Engineer: The target is a tetratricopeptide repeat protein from a Flavobacteriales bacterium, possibly one domain of it, and the binder is an 89-residue minibinder.
Target: MRKLAMILLLGACSGAPEGDLCERHFEPYPDLIGQRVRTEQNAALLDAMEPYAEGDFAEAAKALQPYVDRHPREVEARFHLAVSLLGSGQPYDAELQLDFVEQDPRRVFRDETEWYSLLCLVCSGQRDRAVAGAKELAGRKDHRYSGAAARLLKDLEGA
Starting binder: MELNEEQQKLKKQIMDGVMKVVELAEKHPPPSKADLEYIVDVNVDDLVDDPEVQKVIKEDIMSTLKKLYKFHPDDDEKKKKKKKKKKKK

Predicted structure:
Amino acid sequence: MRKLAMILLLGACSGAPEGDLCERHFEPYPDLIGQRVRTEQNAALLDAMEPYAEGDFAEAAKALQPYVDRHPREVEARFHLAVSLLGSGQPYDAELQLDFVEQDPRRVFRDETEWYSLLCLVCSGQRDRAVAGAKELAGRKDHRYSGAAARLLKDLEGA
Amino acid sequence: MELNEEQQKLKKQIMDGVMKVVELAEKHPPPSKADLEYIVDVNVDDLVDDPEVQKVIKEDIMSTLKKLYKFHPDDDEKKKKKKKKKKKK
Repeated sequence: MRKLAMILLLGACSGAPEGDLCERHFEPYPDLIGQRVRTEQNAALLDAMEPYAEGDFAEAAKALQPYVDRHPREVEARFHLAVSLLGSGQPYDAELQLDFVEQDPRRVFRDETEWYSLLCLVCSGQRDRAVAGAKELAGRKDHRYSGAAARLLKDLEGA
Repeated sequence: MELNEEQQKLKKQIMDGVMKVVELAEKHPPPSKADLEYIVDVNVDDLVDDPEVQKVIKEDIMSTLKKLYKFHPDDDEKKKKKKKKKKKK
């Protein structure tokens, strides 16, 4: 199972135990980039996104990193890099990329950034911070991930 | 401004792609206005070089999206108030 292999990699690097909660609550953000009409100018990005569309997040992170390095203000590419890093067991690197997305003055992907940053805490074993973050998000009525945060909080508190 | 026949075809192609993006994001309510503006910007910029034509196409597409969808509310003010109260120092 790809998720089990991803969890093992996370555990080896981050010290987090095999995270049933990380695997249970991680759902990749949809590939919005793949919907673009292919051009000569975007071909490199669309190619880098192919592993993402297939759910191969380790390969996606490997392919997307050089693109994001050359195009640091393309916030959508950076966001999908962050999701790929998280999905391949690299929650600290994912959180760093999400911080960069959050700093973008266009304020795009704000609810998504908050949710995936919370998942970074879960997937790196930072339970107390994850509980606090889940409570905060679950209390925001208009947040796109408030329902997901409430479900995560229930699991974190050990039902 | 009037778009020529080729530019109208590009606009339609871009609008079709944007609609597919909105459908993919449907797991949650439609993207915020800021998210939609970004998605439209990158799709137009991919296909159109002339800044004046870019502007017209972006405006036309956003006008159509306003008619078809209600934008997700921007809750930035609520987050600012919450952040300040939740800051532990």
Where does the binder sit?

Analyst: On a target surface built from the loop around Y29, P30 and L32, the stretch from Q35 to T39, the helix residues N42, V75 and E76, and the loops holding F109 and R144. The binder covers it with its first two helices and the loop between them. In helix 1, V21 lies against target L32 and Q35. In the loop, binder K27 pairs its charge with target E27. In helix 2, D35 hydrogen-bonds to the backbone of F109, Y38 covers V75 and V108, and D46 forms a salt bridge with R36. All of this, structures and rankings alike, is computed by a prediction model; no experiment has checked it.

Engineer: The first variant is K27F + D76S. Binder K27, in the loop, touches and salt-bridges target E27; D76, in helix 4, has no lasting contact. I wonder if you could help me understand the effect of the pair on how well the binder is predicted to recognise the target.

Analyst: Predicted recognition looks essentially the same, so the starting binder remains the working design. The binder shifts on the target. Neither F27 nor S76 holds a steady contact, and Y38 loses its hydrogen bond to the backbone of V75, while A25 now meets L32. Phenylalanine has no charge to offer E27, but the contacts don't show what makes up for that loss.

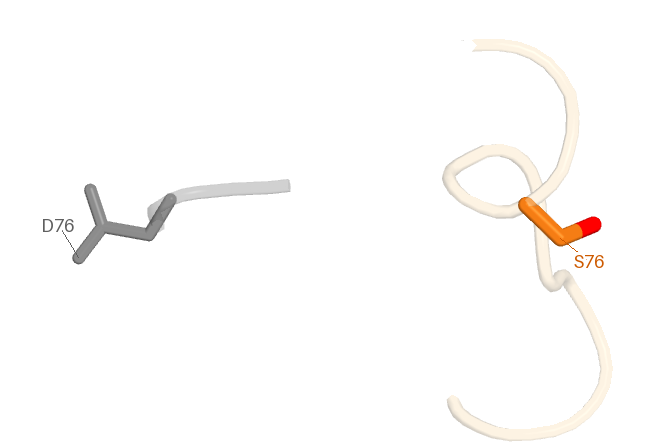
Close-up of D76S, with the old side chain gray and the new one orange; no target residue, which would be blue, is close enough to be drawn. The close-ups each come from a single predicted structure, whose polar contacts are dashed; the text goes by what most predictions agree on, which may be fewer bonds.

Engineer: Now G17E + D35E. G17, in helix 1, only grazes Q35. D35, at the start of helix 2, hydrogen-bonds to the backbone of F109 but sits near E112, which is also negative. Which better describes the variant: a stronger predicted binder than the working design, or a weaker one?

Analyst: A weaker one, by prediction, so the working design stays. The model no longer places either new side chain reliably. At position 35 the charge is unchanged, so glutamate's extra length may be what disturbs the fit, but G17E came along and the two can't be separated.

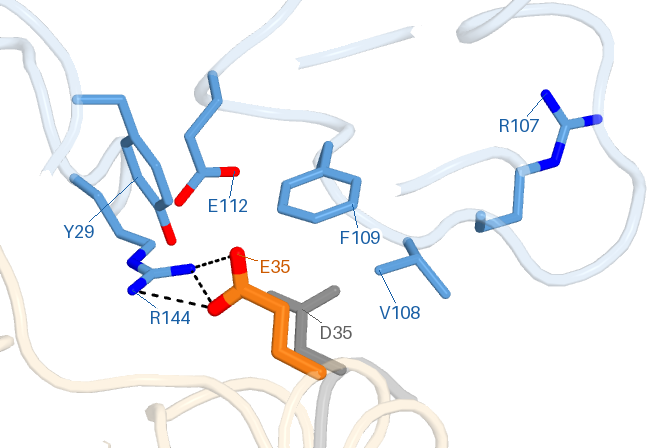
Close-up of D35E, with target residues including R107, F109, E112 and R144.

Engineer: Next, A25F + Y38M. A25, in the loop, has no steady contact. Y38, in helix 2, hydrogen-bonds to the backbone of V75 and lies against V75, E76, R106 and V108. Does the pair improve predicted binding to the target?

Analyst: Yes, by a large margin, and it becomes the working design. F25 now rests on Y29, P30 and L32, and neighbouring L24 reaches P30. M38 gives up the hydrogen bond and covers E76, V108 and F109. Some contacts fade further along helix 2, at D46 and L47. A plausible reason is that both new side chains add nonpolar contact with nonpolar or aromatic target residues, though this variant can't say which mutation matters more.

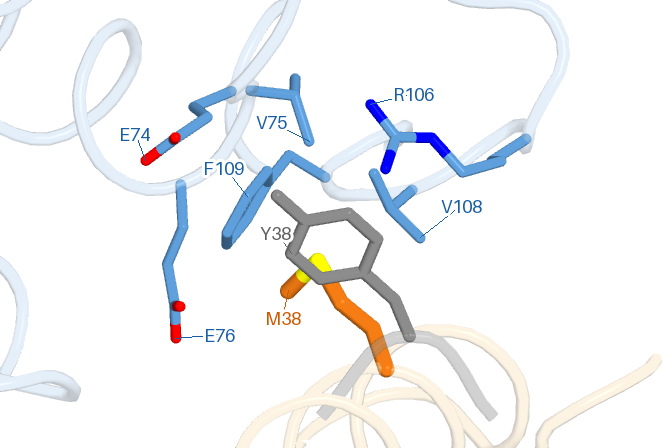
Close-up of Y38M, with target residues including V75, E76, V108 and F109.

Engineer: V42T is a single mutation in helix 2, where V42 lies against R36. Should it be considered a gain-of-binding variant, going by the predictions?

Analyst: Yes, it is predicted to gain binding, and it is carried forward. T42 hydrogen-bonds with R36 and E76 and also rests on E76. Valine is nonpolar, whereas threonine's hydroxyl probably suits these charged neighbours better. Elsewhere, H72 picks up contacts with D142 and R144, which may contribute.

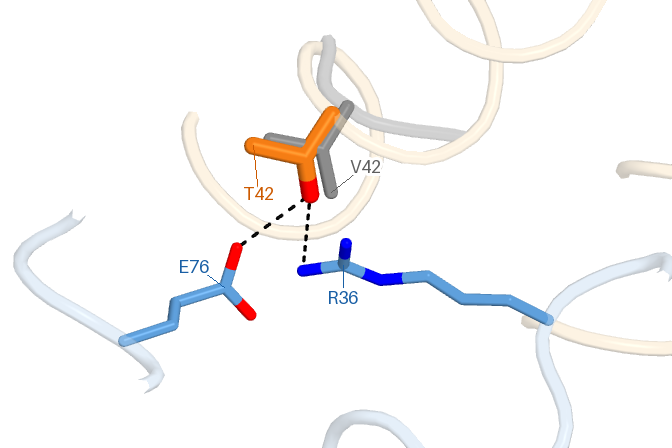
Close-up of V42T, with target residues R36 and E76.

Engineer: G17A + V21T changes helix 1. G17 grazes Q35, and V21 lies against L32 and Q35. Is this predicted to be a worse binder than the working design?

Analyst: No, it is predicted to bind better, and it becomes the working design. A17 brushes Q35, R36 and V37, still lightly. T21 keeps L32 but lets go of Q35, and contacts with D142 from H72 and K78 disappear. The contacts don't explain the gain, and the two mutations can't be credited separately.

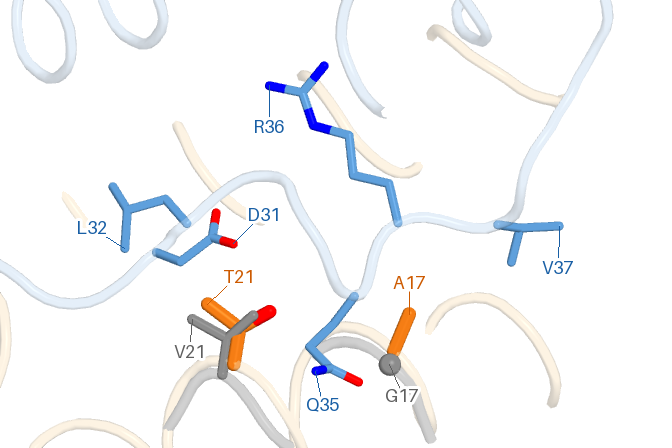
Close-up of V21T and G17A, with target residues including L32, Q35, R36 and V37.

Engineer: Back to helix 2 with T42R. T42 hydrogen-bonds with R36 and E76. I wonder if you could help me understand the effect of T42R on predicted recognition.

Analyst: Predicted recognition looks essentially the same, so T42 stays in the working design. R42 forms a salt bridge with E76 and lies against it, but it also comes near R106, another positive charge, and the hydrogen bond to R36 is gone. Attraction to E76 may simply be offset by that repulsion.

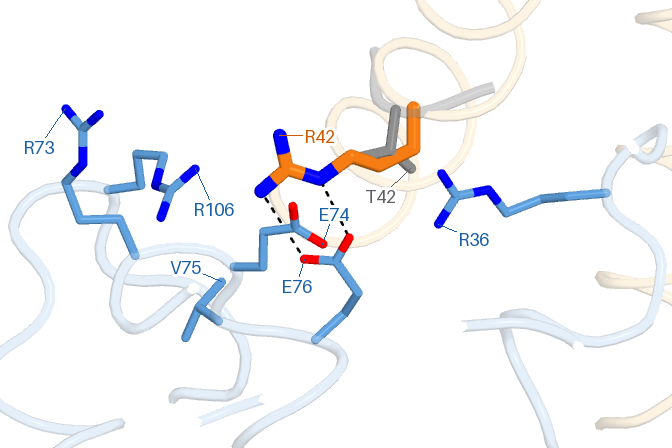
Close-up of T42R, with target residues including R36, E76 and R106.

Engineer: A17V enlarges a side chain in helix 1 that only brushes Q35, R36 and V37. Which better describes it: a stronger predicted binder than the working design, or a weaker one?

Analyst: Neither; it is predicted to bind equivalently, and A17 is kept. V17 makes firmer contact with Q35, and Q13 now reaches V37. Against that, T42 loses its hydrogen bond to R36, and D46 loses its salt bridge with the same arginine. The extra nonpolar contact may be paid for in lost polar ones.

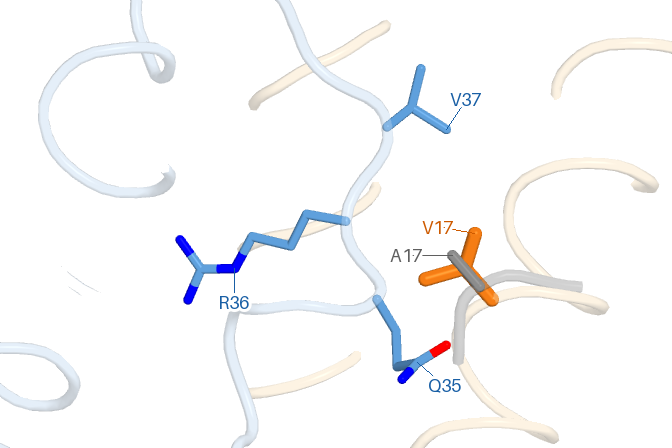
Close-up of A17V, with target residues Q35, R36 and V37.

Engineer: N43L is in helix 2, where N43 just grazes R36. Does it improve predicted binding?

Analyst: No, it is predicted to make binding worse, so N43 stays. L43 does lie against R36, but T42 loses its hydrogen bond to that residue, K20 leaves Q35, and T21 swaps L32 for Q35. Leucine is nonpolar and has nothing polar to offer the charged arginine, which may be part of the cost.

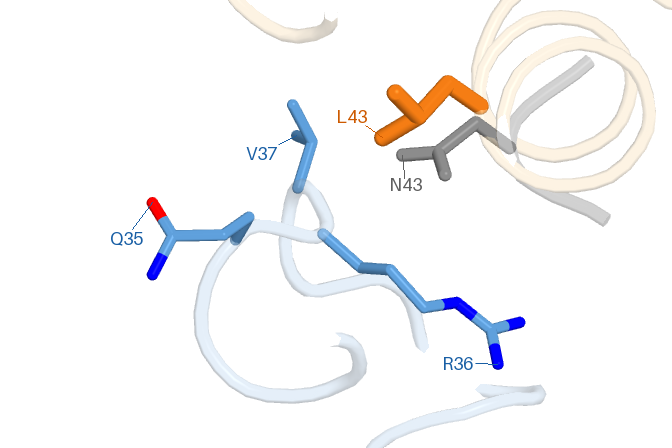
Close-up of N43L, with target residues Q35, R36 and V37.

Engineer: A34K is at the start of helix 2, where A34 lightly touches R107 and V108. Should it be considered a gain-of-binding variant, as predicted?

Analyst: No, predicted binding is neutral, and the working design is unchanged. K34 settles against R107, so there is more contact, but both residues are positively charged. That may cancel any benefit.

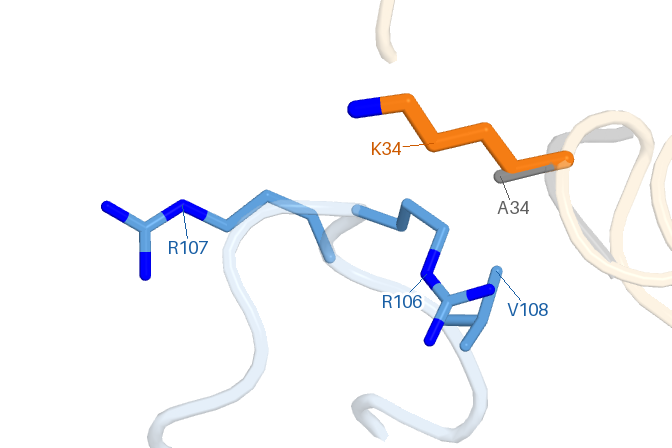
Close-up of A34K, with target residues R106, R107 and V108.

Engineer: F25A + S32P alters the loop in two places. F25 rests on Y29, P30 and L32, and S32 grazes R144. Is this predicted to be a worse binder than the working design?

Analyst: Yes, it is predicted to bind worse, and it is set aside. A25 keeps only L32, although its backbone now hydrogen-bonds to R144, as does that of P29. P32 still just grazes R144. Binder K27 and H28 lose their hold on target E27. Losing the aromatic ring beside Y29 and P30 is a likely cause, but S32P may share the blame.

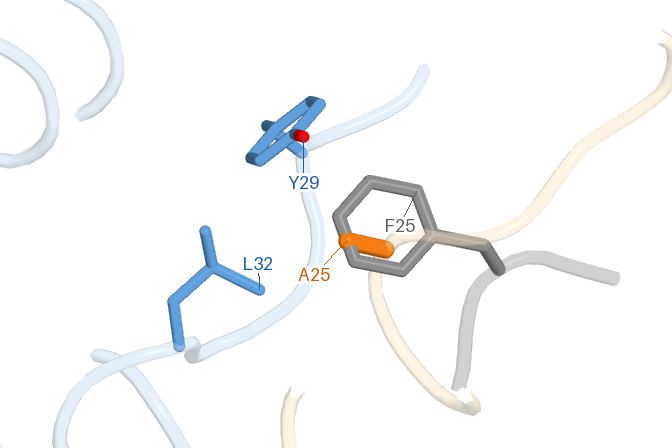
Close-up of F25A, with target residues Y29 and L32.

Engineer: S32W tests that loop position alone, again starting from S32's light touch on R144. I wonder if you could help me understand its effect on predicted recognition.

Analyst: Predicted recognition suffers badly, and S32 stays. W32 finds no steady contact of its own. Meanwhile binder K27 leaves target E27, P30 loses its backbone hydrogen bond to R144, and D35 loses its hydrogen bond to the backbone of F109. Tryptophan is probably too bulky here and disturbs its neighbours.

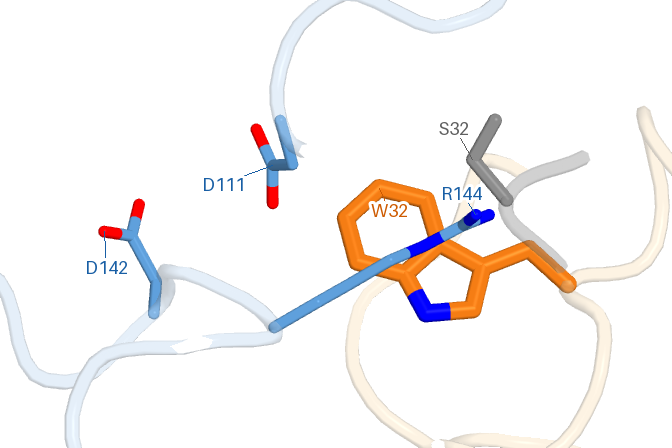
Close-up of S32W, with target residues D111, D142 and R144.

Engineer: H28F + D35R replaces two busy residues. H28, in the loop, hydrogen-bonds to Y145 and to the backbone of E27 and P28, and touches Y29 and P30 too. D35 hydrogen-bonds to the backbone of F109 and salt-bridges R144. Which better describes the variant: a stronger predicted binder than the working design, or a weaker one?

Analyst: A much weaker one, by prediction, so both original residues stay. F28 still covers E27 to P30 but loses Y145 and all of the hydrogen bonds. R35 salt-bridges E112 and hydrogen-bonds to Y29 and the backbone of V108, yet now sits near R144 with the same charge. T42 also loses its hydrogen bonds. Lost polarity at 28 and reversed charge at 35 are both plausible causes, and nothing here separates them.

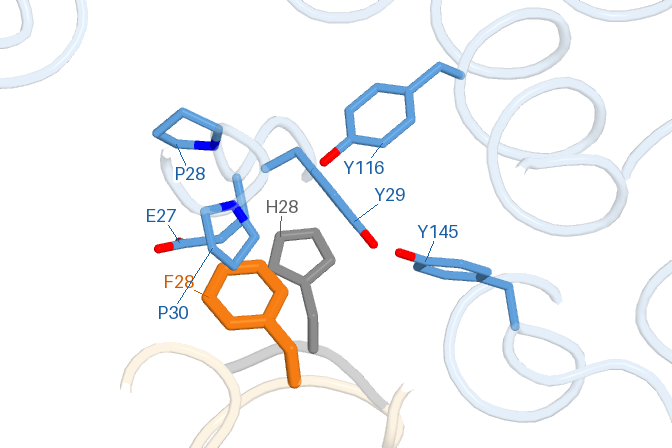
Close-up of H28F, with target residues including E27, P28, Y29, P30 and Y145.

Engineer: N43R puts a long, positive side chain where N43 grazes R36. Does it improve predicted binding?

Analyst: No, it is predicted to make binding worse, and N43 is retained. R43 gains a salt bridge with E76 and a hydrogen bond to the backbone of L32. But it crowds R36 with a like charge, and T42 loses its contacts with both R36 and E76. The new interactions seem to come at the expense of those already there.

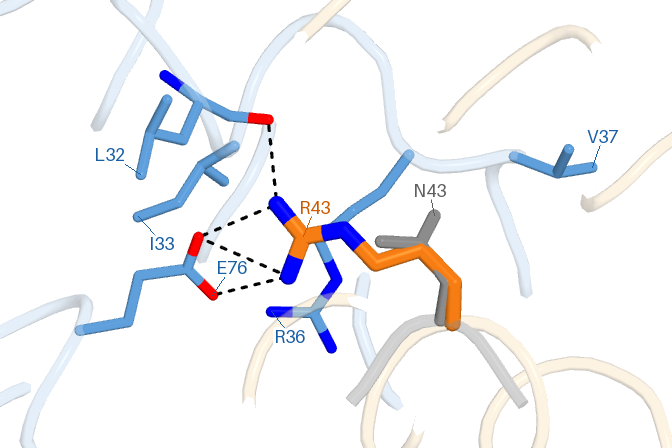
Close-up of N43R, with target residues including L32, R36, V37 and E76.

Engineer: L47W is further along helix 2, where L47 lies against V37. Should it be considered a gain-of-binding variant, as predicted?

Analyst: No, it is predicted to lose binding, so L47 stays. W47 still covers V37, adds T39, and hydrogen-bonds to the backbone of V37. On contacts alone it looks richer, so they don't explain the result.

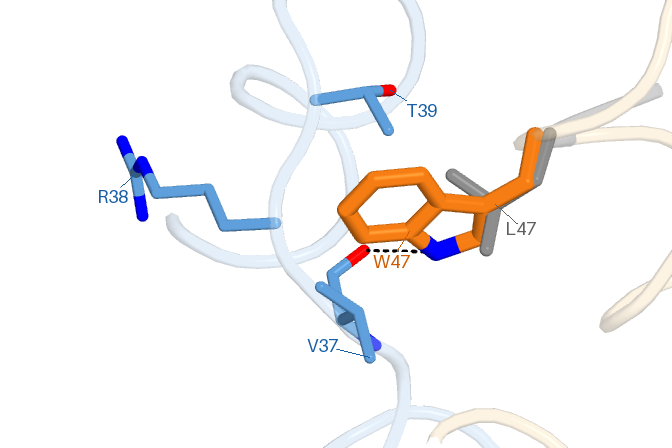
Close-up of L47W, with target residues V37, R38 and T39.

Engineer: M38Y restores the starting residue at 38, this time with F25 in place. M38 covers E76, V108 and F109. Is this predicted to be a worse binder than the working design?

Analyst: Yes, it is predicted to bind worse, and M38 stays. Y38 covers the same residues and adds a hydrogen bond to E76. However, T42 loses its own bond to E76, H28 loses Y145, and D35 loses the backbone of F109. Tyrosine's polar hydroxyl may compete with T42 for E76. This isolates position 38: methionine is favoured over tyrosine in this setting.

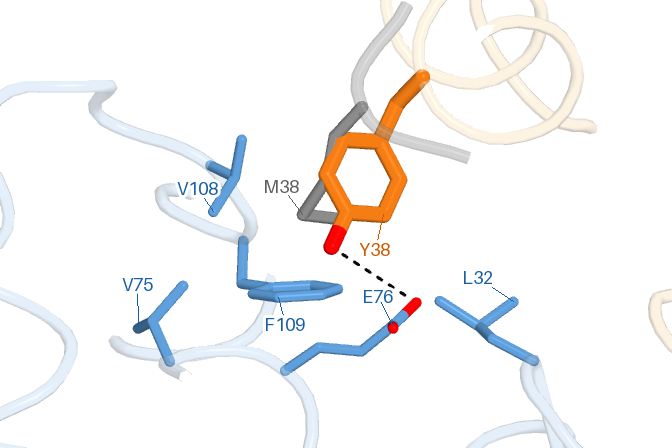
Close-up of M38Y, with target residues including V75, E76, V108 and F109.

Engineer: K20F is in helix 1, where K20 lies against Q35. I wonder if you could help me understand its effect on predicted recognition.

Analyst: Predicted recognition looks essentially the same, and K20 stays. F20 rests on Q35 just as lysine did. With no charged partner recorded for K20, losing its charge may cost little.

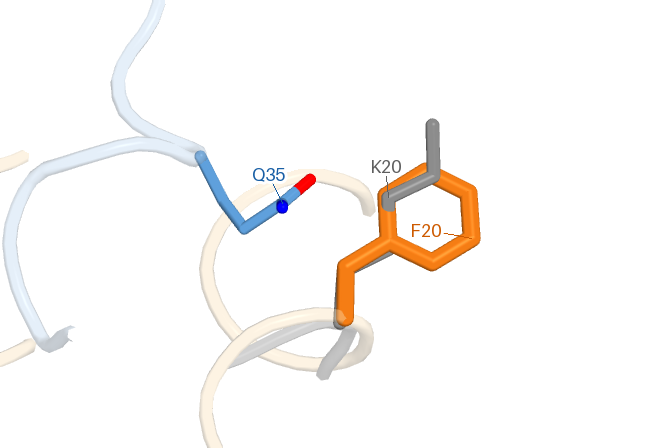
Close-up of K20F, with target residue Q35.

Engineer: So which design comes out best?

Analyst: The one carrying A25F, Y38M, V42T, G17A and V21T, predicted to be a far better binder than the start.
Best design: MELNEEQQKLKKQIMDAVMKTVELFEKHPPPSKADLEMIVDTNVDDLVDDPEVQKVIKEDIMSTLKKLYKFHPDDDEKKKKKKKKKKKK

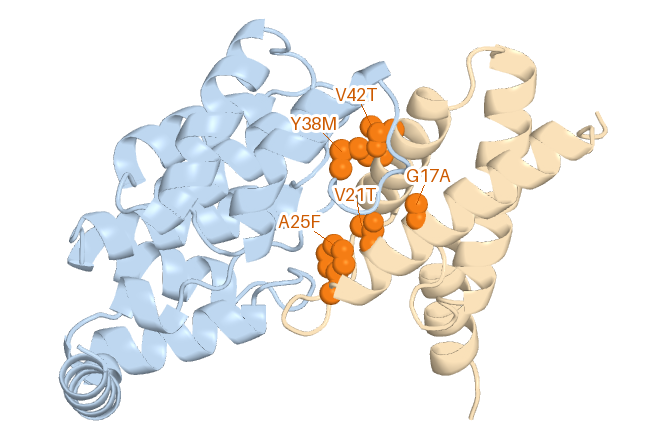
The whole complex, with the target pale blue, the binder pale orange, and the side chains that differ from the start shown as orange spheres.

Engineer: What does this target want from a binder?

Analyst: The predictions favor a nonpolar patch flanked by well-matched polar contacts. At 25, an aromatic side chain suits Y29, P30 and L32, though both tests of that position came with a second mutation. At 38, flexible, nonpolar methionine beats tyrosine against V108 and F109.

At 42, facing R36 and E76, polar threonine is favoured over valine; arginine does equally well. Next door, asparagine at 43 is preferred to either leucine or arginine. At 47, keep leucine on V37 rather than tryptophan.

In the loop, keep 32 small: tryptophan there is strongly disfavoured. H28, with its hydrogen bonds, and D35, facing F109 and R144, look worth keeping, but their replacements were only tried in pairs. D46's salt bridge with R36 also belongs to the predicted interface, though no variant tests it directly.

Helix 1 is more forgiving. Position 20 accepts lysine or phenylalanine, and 17 accepts alanine or valine; alanine at 17 and threonine at 21 arrived together, so their shares are unknown. At 34, alanine and lysine are equivalent.

What to avoid is bulk in the loop at 32, a second positive charge beside R36, and any new contact that pulls T42, H28 or D35 off their partners. More contact does not by itself mean stronger predicted binding.